Biochemist: The target is a putative SPP1-family phage head-tail adaptor from Bacteroides, or possibly one domain of it: MQAGLLREIIRFQESKTQRDELGGFSDNWVDVFSKRADVRFASGNRTLVNGEVFNPLAITCKIRYCRDVHEKMIFIYEGRKYKIISINRDRLQQCTIIQAELINE

The starting design is a 69-residue minibinder: SEFELFPFNLNEEMSFEDMVELARRAKEEGISSYKEVARRIFRRFAEKNGRGEDYVEDQLDVFLMLYNQ

The predicted pose of the binder on its target:
């Protein structure tokens, strides 16, 4: 896989759930690594085009082959959080293809 | 010991963000060997977090992409 095609950076996080003594839960998302990525949106474009706004709910990220990425992670791209829907590893292309959706909070 | 030649405080457990900031400071200070300094910082973090050399090279690759001159 040619690294020059991976022009974006995405930052992966894992959840660490902490319990307090009062029976509550808190999730603490911690950064674990960044990856170079090719990022594509399901609707084609994320920019305004003559008054149209494309909603980037679905995103496809291509990174180098990586066994450390798993479905329980989230990642941050351009200040937006995405949940991972699926991970497909392609041994022929030596890459990992991640399907993700924008997390609306 | 490996950070004795570089004036960074290593007494506390280093977060991922601390690792990145420390490497960035090495570059900003104009240290001619900043790439090797960054690699050593990433290796220390990787060792403390149970990561291998592939992790170190990945993070260095990202770092150089961000700060490539």
């Amino acid at each position: 896989m040619q690294a020059g095609l991976l022009r974006e950076i995405i930052r992966f996080q894992e959840s660490k759930t902490q319990r307090d003594e009062l029976g509550g839960f808190s999730d603490n998302w911690v950064d674990v690594f960044s990856k170079r990525a090719d990022v594509r949106f399901a609707s084609g474009n994320r920019t305004l085009v003559n008054g149209e706004v494309f909603n980037p709910l679905a995103i496809t990220c291509k990174i180098r082959y990586c066994r450390d990425v798993h479905e329980k992670m989230i990642f941050i791209y351009e200040g937006r959080k995405y949940k991972i829907i699926s991970i497909n590893r392609d041994r022929l292309q030596q890459c990992t293809i991640i399907q993700a959706e924008l997390i609306n909070e | 010991s490996e950070f004795e030649l570089f004036p960074f405080n290593l007494n506390e457990e280093m977060s991922f963000e601390d690792m990145v900031e420390l490497a960035r400071r090495a570059k900003e200070e104009g240290i001619s060997s900043y790439k090797e300094v960054a690699r050593r910082i990433f290796r220390r973090f990787a060792e403390k977090n149970g990561r291998g050399e592939d992790y170190v090279e990945d993070q260095l690759d990202v770092f150089l992409m961000l700060y490539n001159q």

How does it sit?

Structural biologist: All structures and outcomes here are computed predictions, not measurements. The binder lays its third helix against the target's strands. Its V62, M65 and L66 gather around target I9, while its F16, R51, Y55 and Q59 surround target F33. Binder D58 and D61 form salt bridges with target K35 and R36. This design is our initial reference.

Biochemist: Does the binder attach better after F16W+Y55L?

Structural biologist: No, it is predicted to attach less well, so the reference stays. F16, in the first helix, rests on target D31, V32 and F33, while Y55 touches F33 and hydrogen-bonds to the V32 backbone. The variant has no reliable placement. Tryptophan adds bulk and leucine lacks the hydroxyl, and either could be responsible.

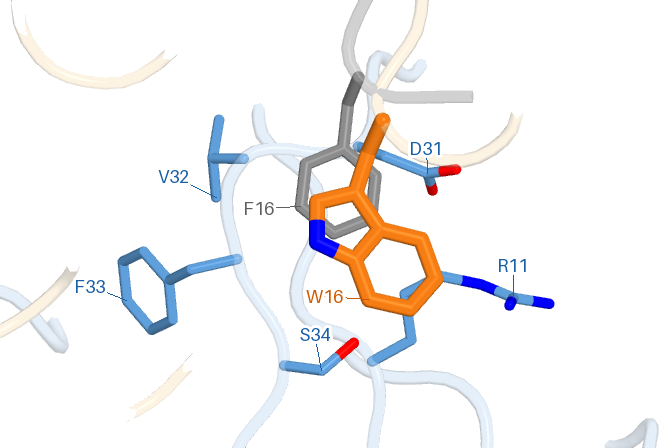
F16W beside target D31, V32 and F33, with the old side chain gray, the new one orange and target residues blue. These views use one predicted model apiece and draw its polar contacts as dashes; a bond that most other predictions lack is treated as absent in the text.

Biochemist: Is D54E+E57R an upgrade?

Structural biologist: Yes, a predicted upgrade, and the new reference. Neither of these third-helix positions had a steady contact. Now E54 forms a salt bridge with target R67, and R57 lies against target R64, despite their shared charge, and hydrogen-bonds to the target's Y65 backbone. Binder D61 also gains a bridge to R64. The longer side chains seem to extend the interface, though I cannot divide the credit.

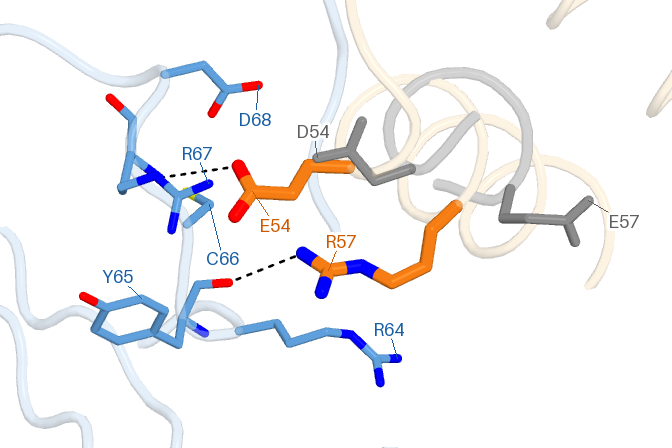
D54E+E57R beside target R64, Y65 and R67.

Biochemist: What does D61E do to binding?

Structural biologist: Nothing notable; predicted binding holds steady and the reference stays. Glutamate keeps the bridge to target R64 but lets go of R36, and binder D58 stops packing against target K35. Retaining one charge pair may be enough.

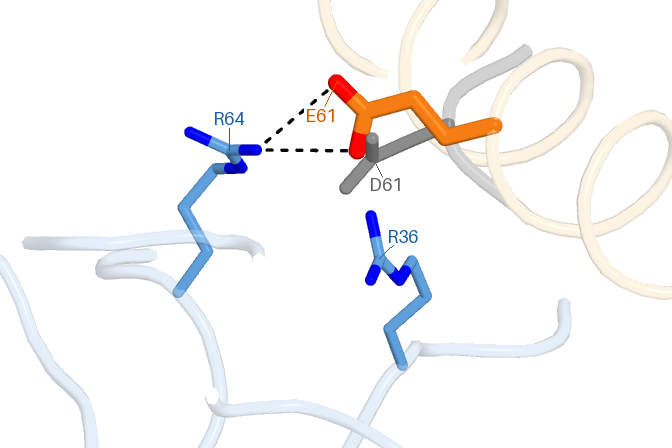
D61E with target R36 and R64.

Biochemist: Does the F16Y variant outperform the reference?

Structural biologist: In the predictions it does, and it becomes the reference. The ring still covers target D31, V32 and F33, and tyrosine adds hydrogen bonds to target S34 and its backbone. The hydroxyl probably earns the gain in this arrangement.

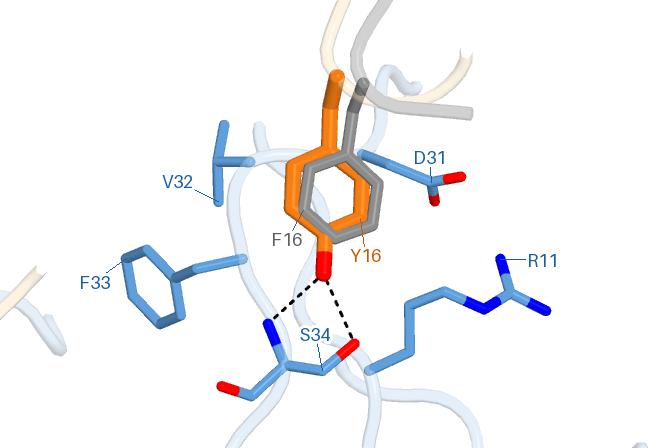
F16Y with target D31, V32, F33 and S34.

Biochemist: Tighter or looser binding after V62L?

Structural biologist: Much looser, by prediction, so we keep valine. It nestles among target I9, S34 and K35, whereas the leucine variant finds no dependable pose. I infer that there is little room for a longer side chain.

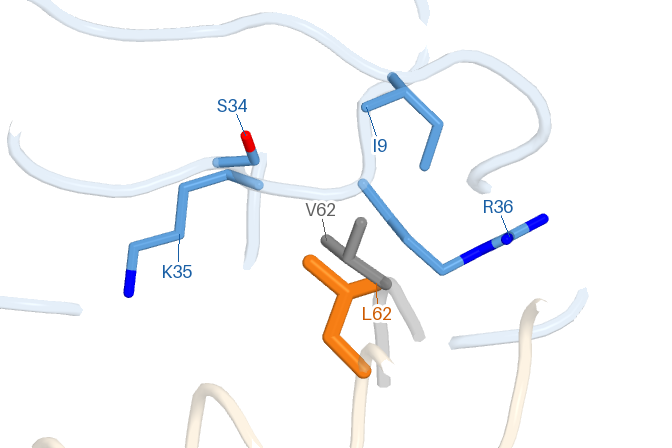
V62L near target I9, S34 and K35.

Biochemist: Does the binder hold on better with Y16K?

Structural biologist: No, it is expected to hold far less well, and tyrosine stays. Lysine gives up the ring's packing and the S34 hydrogen bonds, merely grazing target I9, R11 and S34. Binder Y55 loses its bond to target V32, though binder R51 picks up target E14. A flexible positive chain is probably a poor substitute for a ring, especially near R11.

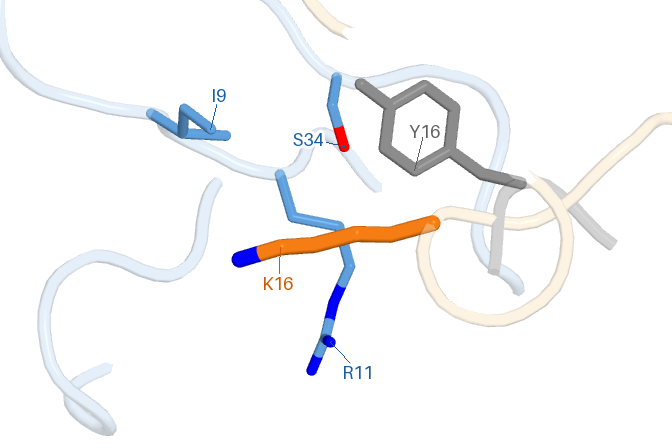
Y16K near target I9, R11 and S34, with the old binder laid onto the new pose.

Biochemist: Would M14P+Y16F count as an upgrade?

Structural biologist: More of a predicted sidegrade, leaving the reference unchanged. Loop residue M14 has no steady contact, and proline only brushes target D31. F16 loses the S34 bonds and moves onto target I9 and R11, with its backbone bonding to D31. Binder E13, E17 and E54 gain contacts with target V32, R11 and R67 respectively, while Y55 loses its V32 bond. These exchanges may cancel out.

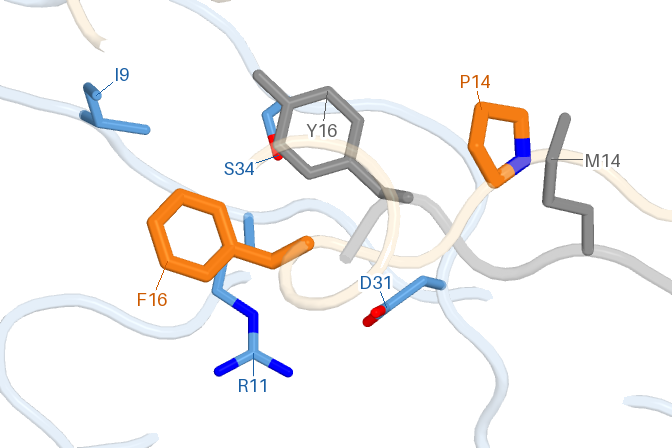
M14P+Y16F near target I9, R11 and D31, with the old binder laid onto the new pose.

Biochemist: How does Y16F+E17R affect binding?

Structural biologist: It weakens predicted binding, so neither is kept. F16 stays on target D31, V32 and F33 without the S34 bonds. Next door, R17 turns a repulsion from D31 into a salt bridge but approaches the positive target R11. The missing hydroxyl, the new repulsion or both could explain the loss.

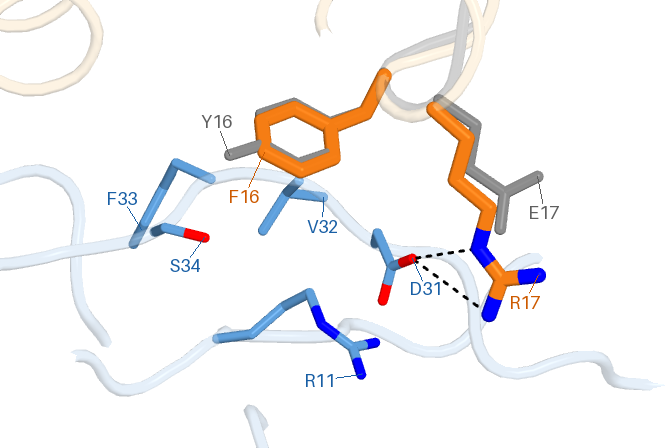
Y16F+E17R with target R11, D31 and S34.

Biochemist: Is it fair to say that V62I outperforms the reference?

Structural biologist: No, it underperforms in the model, and valine remains. Isoleucine keeps valine's contacts and reaches target R36, but binder R57, D58 and D61 lose packing even as new salt bridges form. One extra carbon may be enough to unseat the helix.

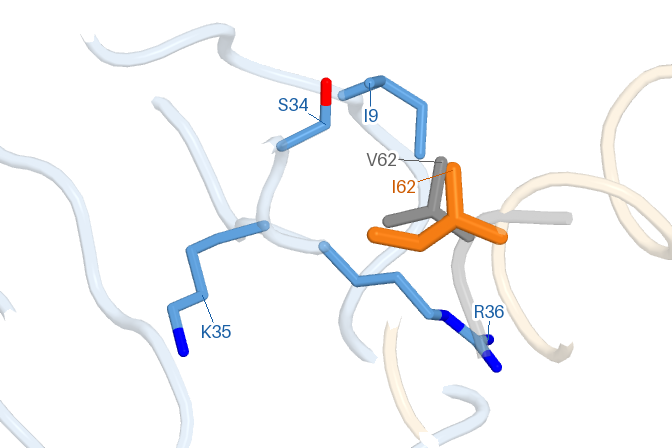
V62I among target I9, S34, K35 and R36.

Biochemist: Is binding tighter or looser with A38G+E47R?

Structural biologist: Tighter, as computed, making this the reference. Both positions are in the second helix, and neither steadily touches the target before or after. Elsewhere, binder Y16 leaves its patch on target D31, V32 and F33 to lie against R11, its backbone bonding to D31, and binder E13 meets target V32. The effect seems indirect, and the contacts don't show which replacement causes it.

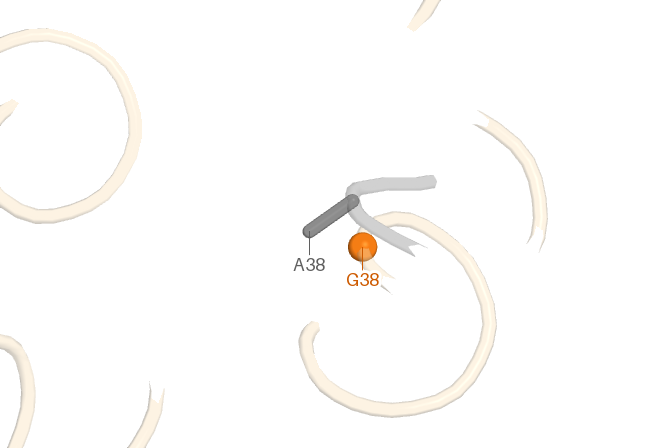
A38G, with no target residue close enough to be drawn.

Biochemist: Does Y16F alone now improve attachment?

Structural biologist: No, predicted attachment is about as before, so tyrosine stays. Both rings rest on target I9 and R11 and keep the backbone bond to D31. With the ring in this position, the hydroxyl appears dispensable.

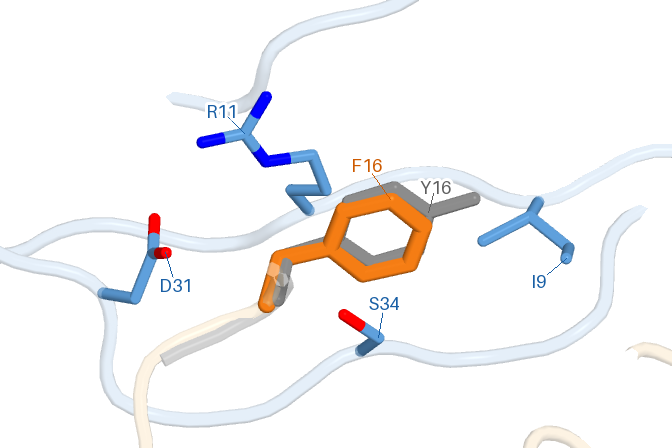
Y16F with target I9, R11 and D31.

Biochemist: Is D61E an upgrade on this reference?

Structural biologist: No, a predicted sidegrade, and it is not carried forward. Either acid lies against target R36 and pairs with R64. Glutamate adds packing on R64 without evident benefit, so the position seems to tolerate both lengths.

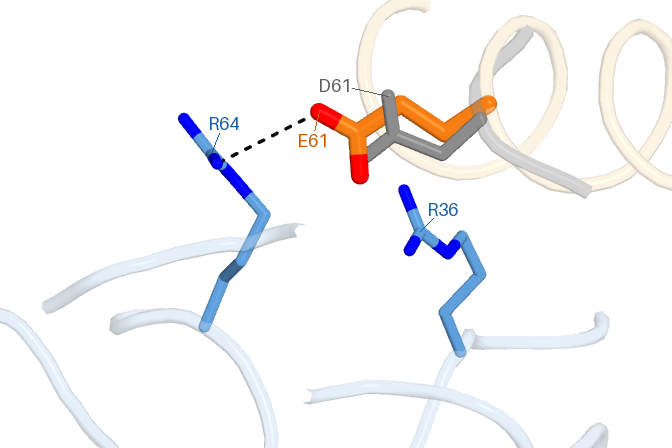
D61E beside target R36 and R64.

Biochemist: What happens to binding with D58E?

Structural biologist: It weakens sharply in the prediction, so aspartate stays. Glutamate keeps the salt bridge to target K35 but no longer packs against it. Binder E54 also loses a hydrogen bond to the target's R67 backbone, and R57 its packing on R64. Charge alone is apparently insufficient, and the extra length may displace the neighbors.

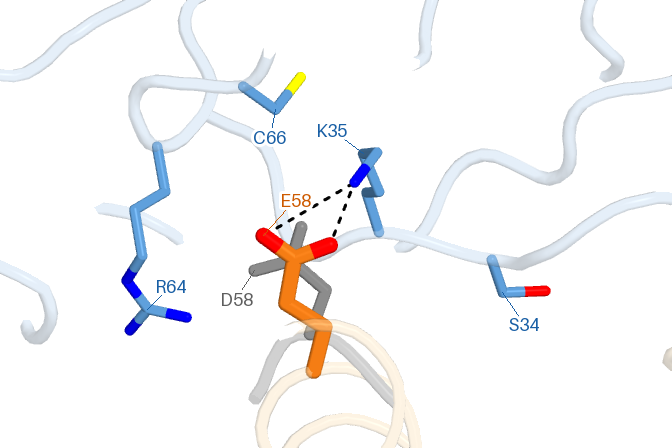
D58E near target K35 and R64.

Biochemist: Does the D58F variant beat the reference?

Structural biologist: No, it is predicted to fall far behind and is dropped. No trustworthy pose emerges. A bulky neutral ring cannot pair with target K35 and probably doesn't fit the space aspartate occupies.

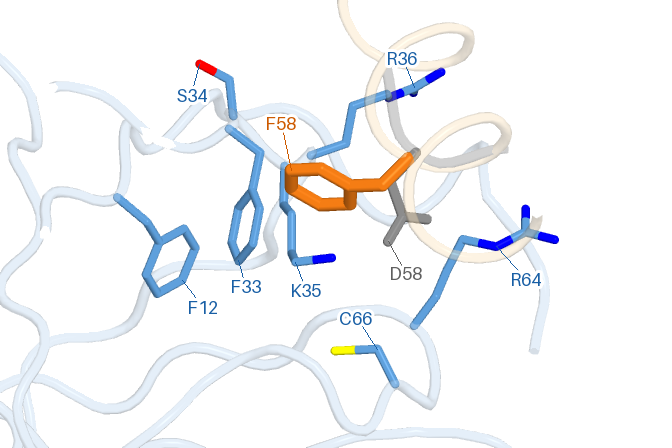
D58F near target K35 and R64, with the variant laid onto the earlier design's pose.

Biochemist: Tighter or looser after R57L?

Structural biologist: Far looser in the model, so arginine stays. Leucine hardly reaches target R64 and cannot make the hydrogen bond to the target's Y65 backbone. A new bridge from binder D58 to R64 doesn't compensate. Arginine's reach and hydrogen bonding seem to outweigh the nearby like charge.

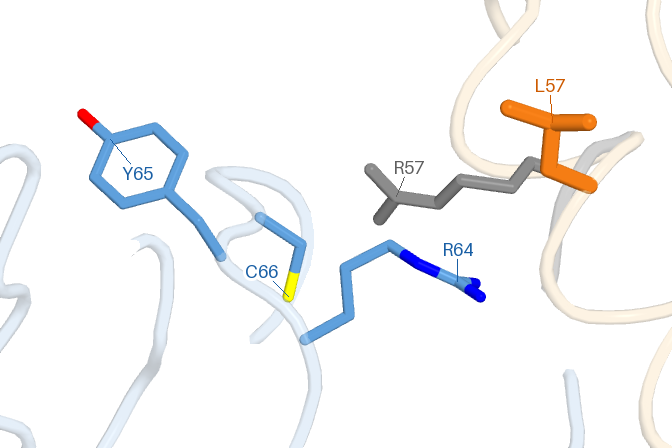
R57L beside target R64 and Y65.

Biochemist: Does the binder attach better after M65Q?

Structural biologist: No, about as before by prediction, and methionine is retained. It spreads across target R7, E8, I9 and R36. Glutamine keeps the I9 contact and hydrogen-bonds to R36 and the R7 backbone, plausibly trading packing for polar contacts of similar value.

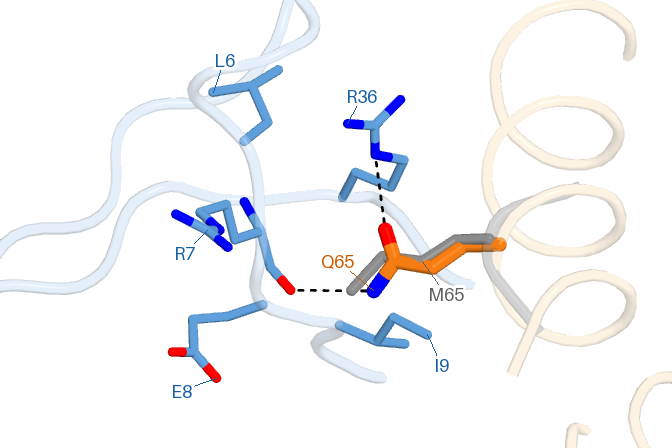
M65Q with target R7, E8, I9 and R36.

Biochemist: Is V62E an upgrade?

Structural biologist: No, a large predicted downgrade, so the reference holds. The variant cannot be placed with confidence. Although target K35 is close, glutamate probably forces both length and charge into valine's snug spot beside target I9.

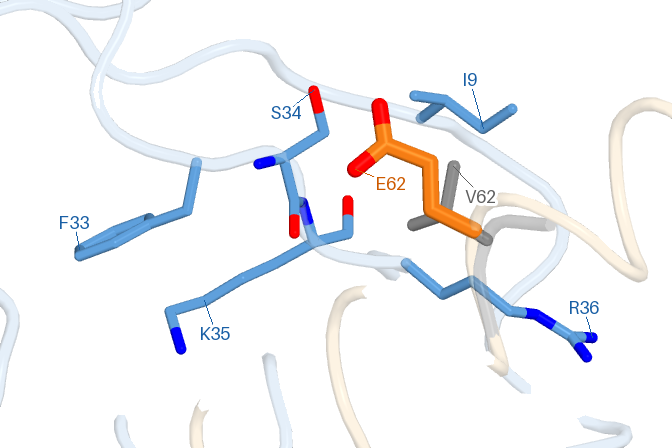
V62E near target I9, S34 and K35, with the variant laid onto the earlier design's pose.

Biochemist: What does E13T+D58A do to binding?

Structural biologist: It greatly weakens predicted binding, and neither is kept. In the reference, loop residue E13 touches target V32 and D58 pairs with target K35; the variant has no convincing pose. Losing D58 is a plausible cause, given the other replacements there, but E13T may contribute.

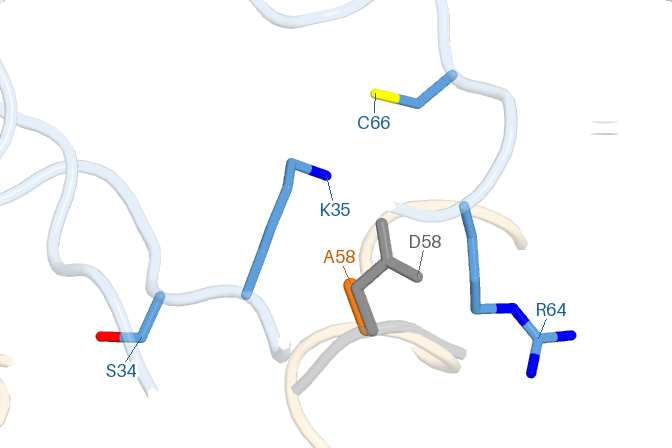
D58A near target K35 and R64, with the variant laid onto the earlier design's pose.

Biochemist: Which design is best overall?

Structural biologist: The one carrying F16Y+A38G+E47R+D54E+E57R, predicted to bind far better than the start, with a confidently modelled interface: SEFELFPFNLNEEMSYEDMVELARRAKEEGISSYKEVGRRIFRRFARKNGRGEEYVRDQLDVFLMLYNQ

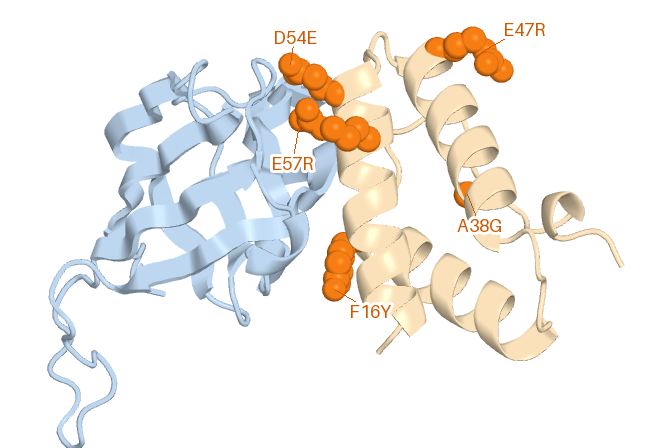
The whole final complex, with the target pale blue, the binder pale orange and side chains that differ from the start as orange spheres.

Biochemist: So what does this target want from a binder?

Structural biologist: The predictions favor a closely fitted third helix, with small, hydrophobic valine at 62 against target I9, S34 and K35, short, acidic aspartate at 58 against K35, and arginine at 57 reaching the target's Y65 backbone. Either acid at 61 serves target R64, and methionine or glutamine works at 65. In the first helix they favor an aromatic ring at 16, tyrosine or phenylalanine in the final arrangement.

Binder R51, Y55 and Q59 cover target F33, L66 touches I9, and E54 reaches the R67 backbone, though none is tested alone. G38 and R47 are favored as a pair, apparently indirectly. The replacements to avoid, by these predictions, are larger or charged side chains at 62, longer or bulkier ones at 58, leucine at 57 and lysine at 16.